The binder, a helical miniprotein of 66 residues, covered one face of a helix in an HTH domain-containing protein from Pseudomonadota, along with a neighboring strand and hydrophobic patch. All structures and binding outcomes described here came from computer prediction, not from measurement.

Target sequence: MKRIEIEVVNPKQEQAHLLNWASNLDKGHKGKAATPKLRFASYKVLHSMLTEKRMALLEYVANNQGLSIRQLAIELERDYKNVYDDVQRLMSIGLIEVQNATLYVPYDEIDIRKTLRASV

Starting binder: SEARAITNALLRVFAVIENTNDDEAFDRALGELARVLRERGDGEEIPFVFRRLRALRINYRAMRAQ

The two are predicted to dock like this:
Amino acid sequence: MKRIEIEVVNPKQEQAHLLNWASNLDKGHKGKAATPKLRFASYKVLHSMLTEKRMALLEYVANNQGLSIRQLAIELERDYKNVYDDVQRLMSIGLIEVQNATLYVPYDEIDIRKTLRASV
Amino acid sequence: SEARAITNALLRVFAVIENTNDDEAFDRALGELARVLRERGDGEEIPFVFRRLRALRINYRAMRAQ
Repeated sequence: MKRIEIEVVNPKQEQAHLLNWASNLDKGHKGKAATPKLRFASYKVLHSMLTEKRMALLEYVANNQGLSIRQLAIELERDYKNVYDDVQRLMSIGLIEVQNATLYVPYDEIDIRKTLRASV
Repeated sequence: SEARAITNALLRVFAVIENTNDDEAFDRALGELARVLRERGDGEEIPFVFRRLRALRINYRAMRAQ
């Protein structure tokens, strides 16, 4: 089962995590396989990217892989331009991928996490 | 130095993200990071780090639009 973690985290904190990752690779340390992660600066940004319509579209593609964007728009009974824009946004953050002009979702689950205790 | 090649390439991506919305500059910085990762045998990391950097860029652009 392929899972991606989605978090809301301060951009400076995300940059610090990425610098630690880079430092380890520069030292020749190959860490354990990284859990796929997607981080947003705020819940406002998260909700602006992962709208209800985009989440519904994502679920549909995950259960009906191999569609073109035009076929997807027909199946969803939505305007082509709006579906195209939603697909492009989801591709920009890696939740939808294209192979041979058809759409697929590389993950089985999305895990939205919030760490409440700052020390971890 | 060569000992910090990945770190330095990443810092250049951060500088672009923090200072501009220029798509070409961002793509060039990502391309340099990918080149360095491949040279070090770490090319498998490219999809993961690109996803995080694109999301980080979206965050900074949203913050600037406020």

The binder's first and third helices made most of the contacts. Each design carried replacements in the binder and was compared with the template, the best sequence up to that point.

## Design 1

E44Y, V49W, I58F and Q66D came together. Binder E44 had paired with target K30, V49 and I58 had rested on target W21 and M49, and Q66 had grazed target K44. With these replacements, predicted binding stayed put, and the template was kept. W49 reached target L18, W21, A22 and L25, but binder I6 and L37 lost W21, so gains may have offset losses.

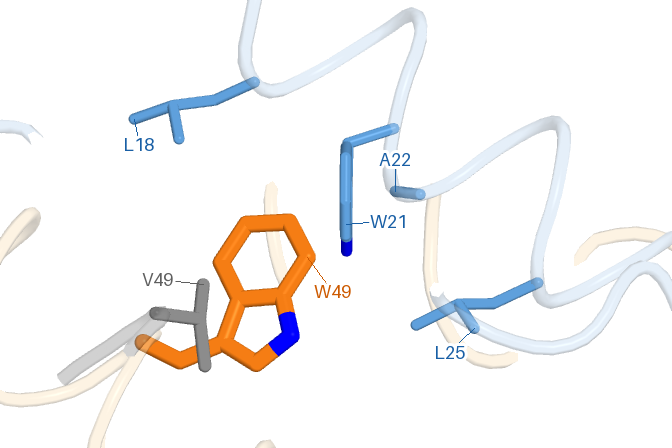
V49W beside target L18, W21, A22 and L25, with the old side chain gray, the new one orange and target residues blue. In every panel, a dashed line is a polar contact in that particular model; the text counts only contacts that most of the models share.

## Design 2

R54K altered a third-helix residue that only brushed target S92. It seemed from the prediction that this variant bound about as strongly as the template, which remained. Lysine kept both the charge and the faint contact.

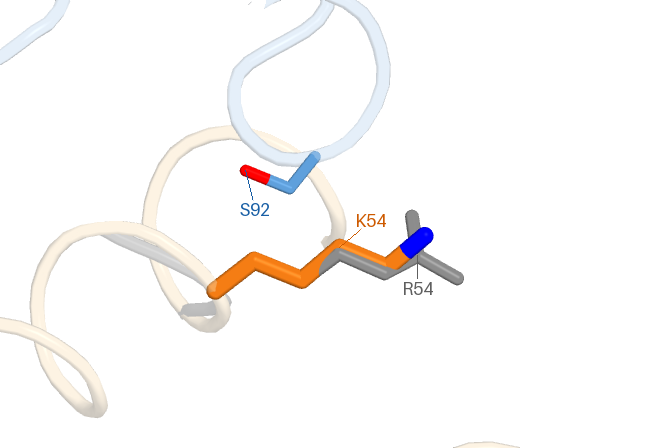
R54K near target S92.

## Design 3

This design combined E18L, L53P, N59H and Y60F. Binder E18 had bonded to target K12 and Q15, L53 had grazed L18, N59 had hydrogen-bonded to the backbone of R39 and A41, and Y60 had touched P11 and Q15. The set was instructive because it severely impaired predicted binding, and it was dropped. No reliable placement emerged. Proline may have disrupted the third helix, though lost hydrogen bonds could also have contributed.

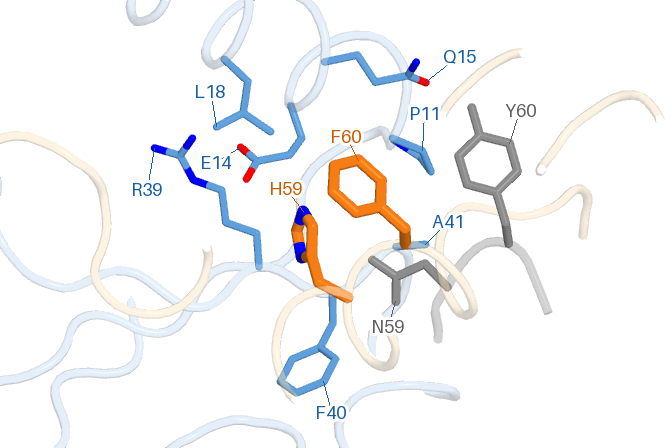
N59H and Y60F laid onto the template's pose, near target P11, Q15, R39 and A41.

## Design 4

A55V enlarged a third-helix residue that had hardly reached target L38 and R39. The variant was expected to bind far more tightly and became the template. V55 nestled against target F40 and I93, and binder R51 also met I93. Valine's two extra methyl groups probably filled a hydrophobic gap that alanine had left open.

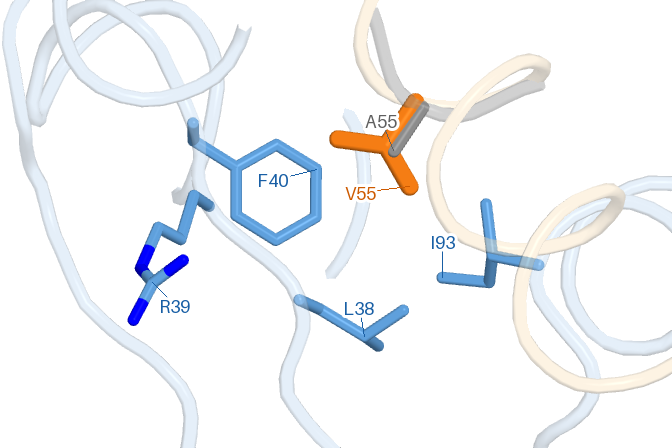
A55V among target L38, R39, F40 and I93.

## Design 5

Next came L37A, F48A, R52Y and I58V. Binder L37 and F48 had leaned on target W21, R52 had formed a salt bridge with E14, and I58 had touched M49. When these replacements were made, predicted binding went down, so none was retained. Neither alanine held W21, and Y52 lay against target L18 and K37 without the salt bridge. Either loss could have mattered.

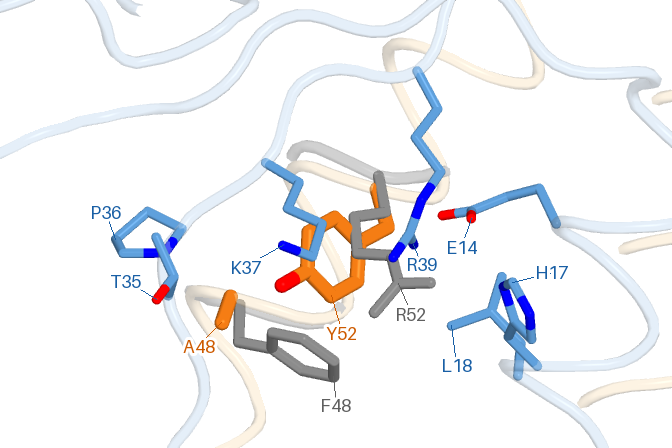
R52Y and F48A with target residues including E14, L18 and K37.

## Design 6

I6K, L10I, F14L and V49N changed the binder's contacts along the target helix. I6 had covered target W21, A22, L25 and D26, L10 and F14 had shared L18 and L19, and V49 had touched W21. This variant appeared to bind far less strongly in the model and was discarded. K6 no longer reached W21 or A22, and binder R40 lost its salt bridge to target D26. The polar K6 and N49 probably suited this greasy surface poorly.

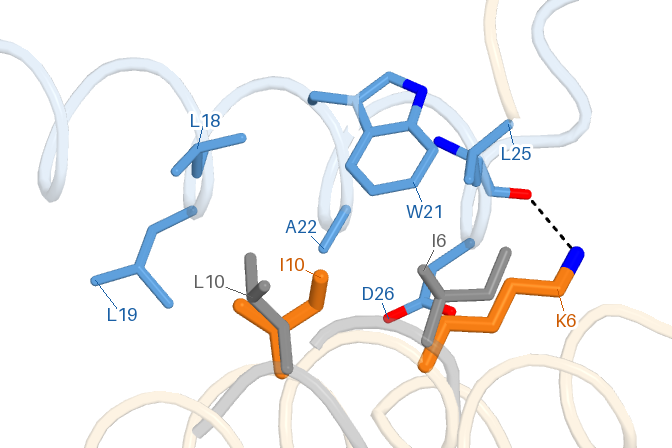
I6K and L10I along target L18, L19, W21, A22, L25 and D26.

## Design 7

The replacements were F14I, R40Y, D42E and Y60R. Binder F14 had contacted target Q15, L18 and L19, R40 had bonded to D26, D42 had paired with K30, and Y60 had engaged P11 and Q15. The combination deserved a look because it impaired predicted binding, leaving the template unchanged. Y40 found no stable partner, E42 lost K30, and R60 only skimmed Q15. Giving up two salt bridges was a plausible cause.

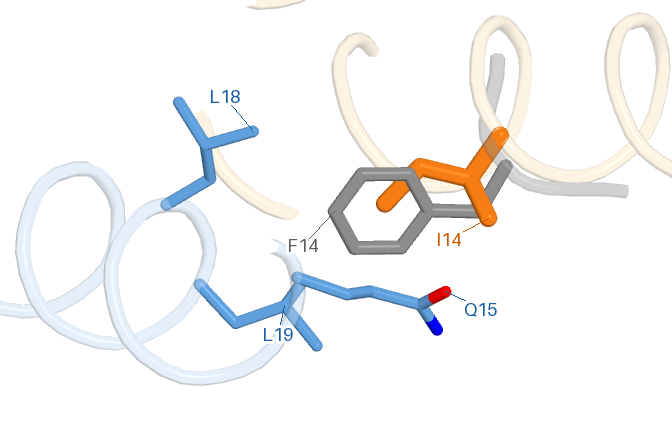
F14I facing target Q15, L18 and L19.

## Design 8

A5I, L10D, E18L and V55E were applied together. The backbone of binder A5 had bonded to target D26, L10 had touched L18 and L19, E18 had engaged K12 and Q15, and V55 had sat against F40 and I93. The variant was expected to bind far less tightly and was set aside. It could not be positioned with confidence, possibly because two carboxylates now faced hydrophobic patches, where shedding water is costly.

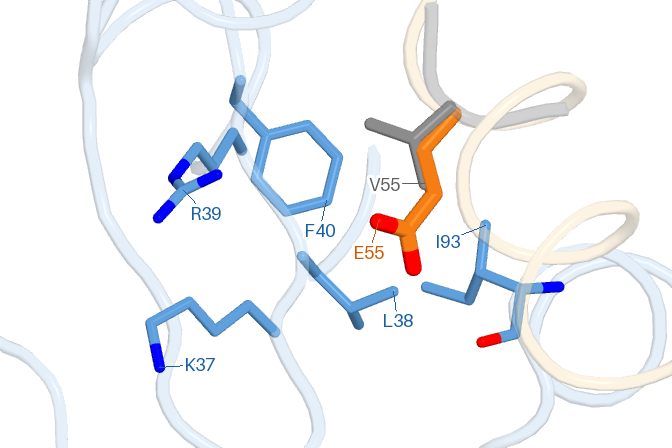
V55E laid onto the template's pose, near target L38, F40 and I93.

## Design 9

F14L alone replaced the binder ring that lay against target Q15, L18 and L19. With this replacement, computed binding held level, and the template stood. L14 touched only L19, suggesting that the ring was dispensable and that F14L alone did not explain design 6.

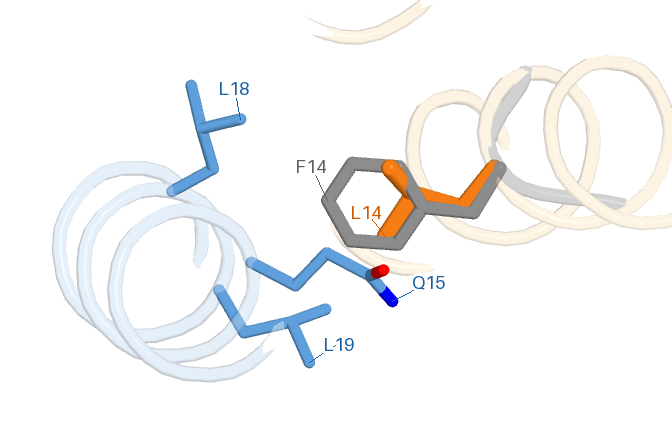
F14L beside target Q15, L18 and L19.

## Design 10

This design carried E18D, E45K, R54E and V55I. Binder E18 had bonded to target K12 and Q15, E45 had hydrogen-bonded to W21, R54 had brushed S92, and V55 had contacted F40 and I93. It seemed to bind less strongly in the prediction and was not kept. D18 and K45 lost those polar bonds, while I55 added target L38. The extra packing did not rescue the set, and no single culprit could be identified.

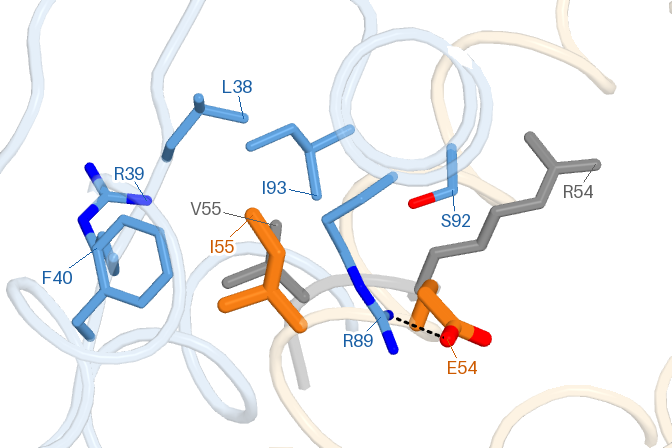
V55I and R54E near target L38, F40, R89, S92 and I93.

## Design 11

R4H changed a residue in the binder's opening loop that skimmed target D26. It was informative because it did not move predicted binding, and the template stayed. Histidine skimmed D26 too, so arginine's charge had probably contributed little.

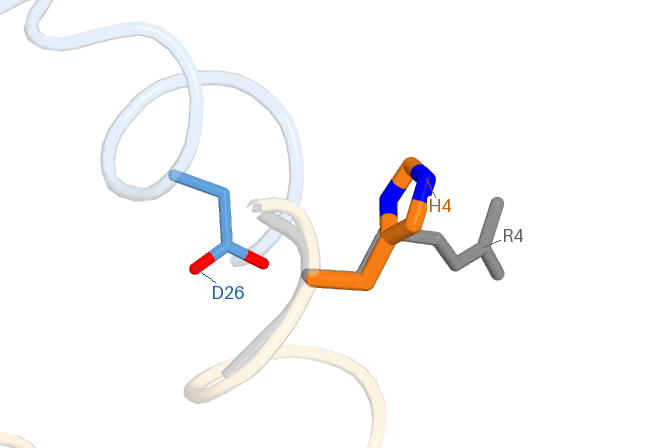
R4H near target D26.

## Design 12

A3P altered the adjacent binder residue, also in glancing contact with target D26. The variant was expected to bind as well as the template and was not adopted. Proline remained marginal to the interface and, lying ahead of the first helix, presumably disturbed little.

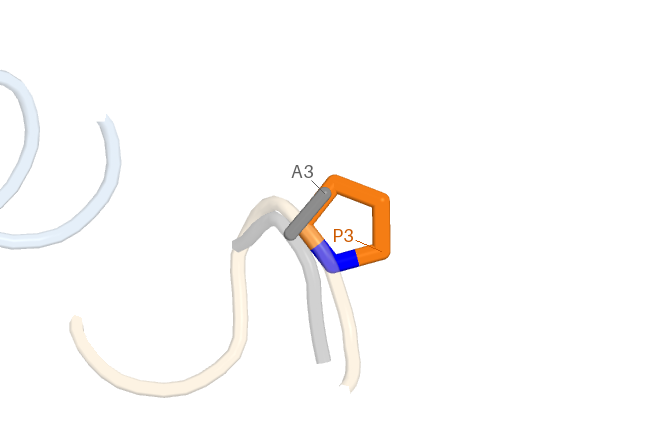
A3P, with no target residue close enough to be drawn.

## Design 13

R4H and F14L returned alongside A15D and F48Q. Binder R4 had grazed target D26, F14 had touched Q15, L18 and L19, A15 had lacked a stable contact, and F48 had rested on W21. When all four were made, predicted binding went up, and this design became the template. L14 kept L19, Q48 barely reached W21, D15 had no steady partner, and binder R51 gained target P36 and L38. R4H and F14L had each been neutral alone, hinting at the other replacements or the combination, but the contacts offered no clear explanation.

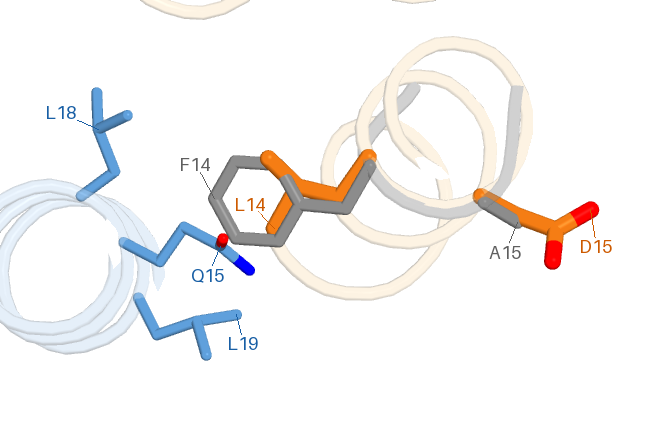
F14L and A15D near target Q15, L18 and L19.

## Design 14

L14K, L37F, R52Q and A62S followed. Binder L14 had touched target L19, L37 had touched W21, R52 had paired with E14, and A62 had grazed V45. The variant appeared to bind far less strongly in the model and was rejected. K14 met target Q15 instead of L19, which binder L10 also lost, and Q52 formed no salt bridge. Uncovering L19 and leaving E14 without that partner were both plausible costs.

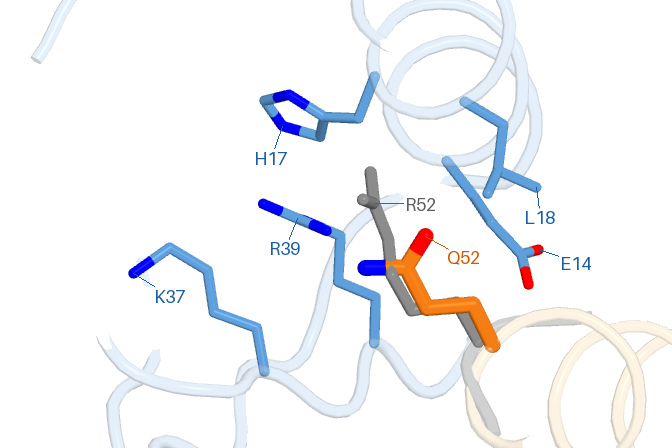
R52Q near target E14, H17, L18, K37 and R39.

## Design 15

This design joined L10S, E18T, E45K and Y60A. Binder L10 had covered target L18, L19 and A22, E18 and Y60 had hydrogen-bonded to Q15, and E45 to W21. The set merited attention because it did not shift predicted binding, and the template was retained. S10 made only faint contact, T18 and A60 had no lasting partners, and K45 lay on W21 and L25. New packing by binder L14 and L53 may have compensated, but the old contacts were apparently not essential here.

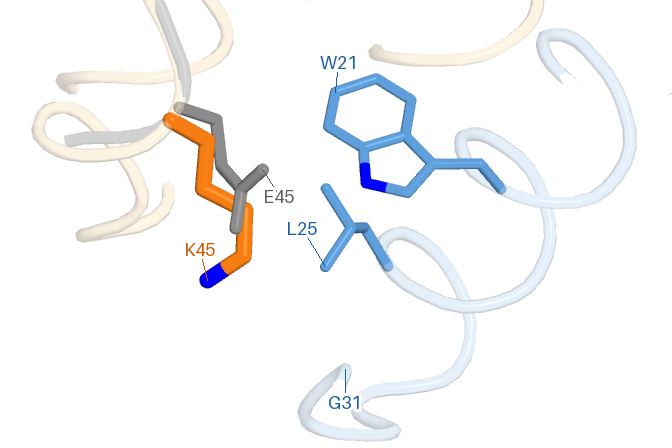
E45K beside target W21, L25 and G31.

## Design 16

E45S, L53A, I58N and A62M all fell in the third helix. Binder E45 had bonded to target W21, L53 had grazed L18, I58 had rested on M49, and A62 had brushed V45. The variant was expected to bind far less tightly and was abandoned. M62 gained V45, but N58 hardly reached M49, A53 lost contact, and binder R51 left target P36 and L38. Reduced hydrophobic packing along this helix was a likely reason.

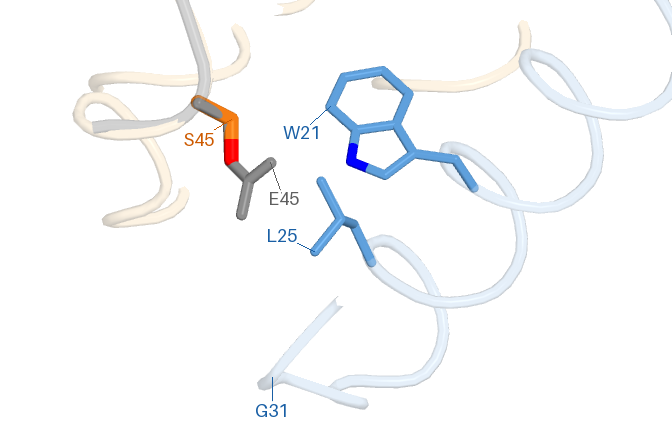
E45S beside target W21, L25 and G31.

## What the predictions favored

Design 13 was the best overall, carrying R4H, F14L, A15D, F48Q and A55V. It had a confidently modelled interface and far better predicted binding than the starting binder.

Final binder: SEAHAITNALLRVLDVIENTNDDEAFDRALGELARVLRERGDGEEIPQVFRRLRVLRINYRAMRAQ

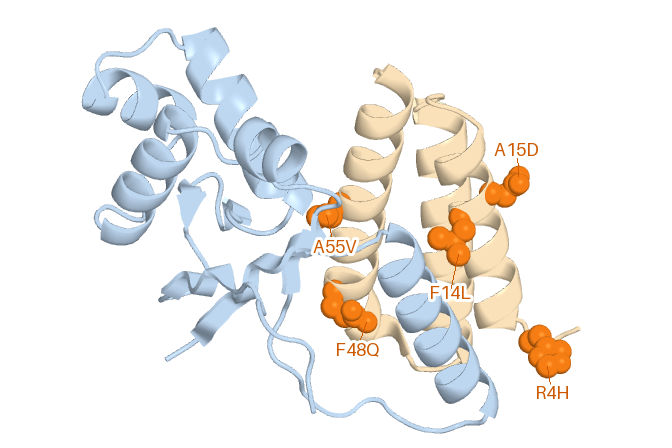
The final complex, with the target pale blue, the binder pale orange and side chains that differ from the start as orange spheres.

The clearest predicted preference was for valine over alanine at binder position 55, against target F40 and I93. Evidence from combined replacements, which was less certain, favored hydrophobic side chains at binder positions 6, 14, 37 and 49, facing target L19, W21, A22 and L25, and at 58, facing M49. It also favored keeping binder R40 and R52 paired with target D26 and E14, and N59 bonded to the target backbone at R39 and A41.

Binder positions 3, 4 and 54 tolerated the single replacements tried, and positions 10, 18, 45 and 60 tolerated one joint change. The predictions argued against proline within the third helix, charged or polar side chains at positions 6, 14, 49, 55 and 58, and removal of the two arginine salt bridges.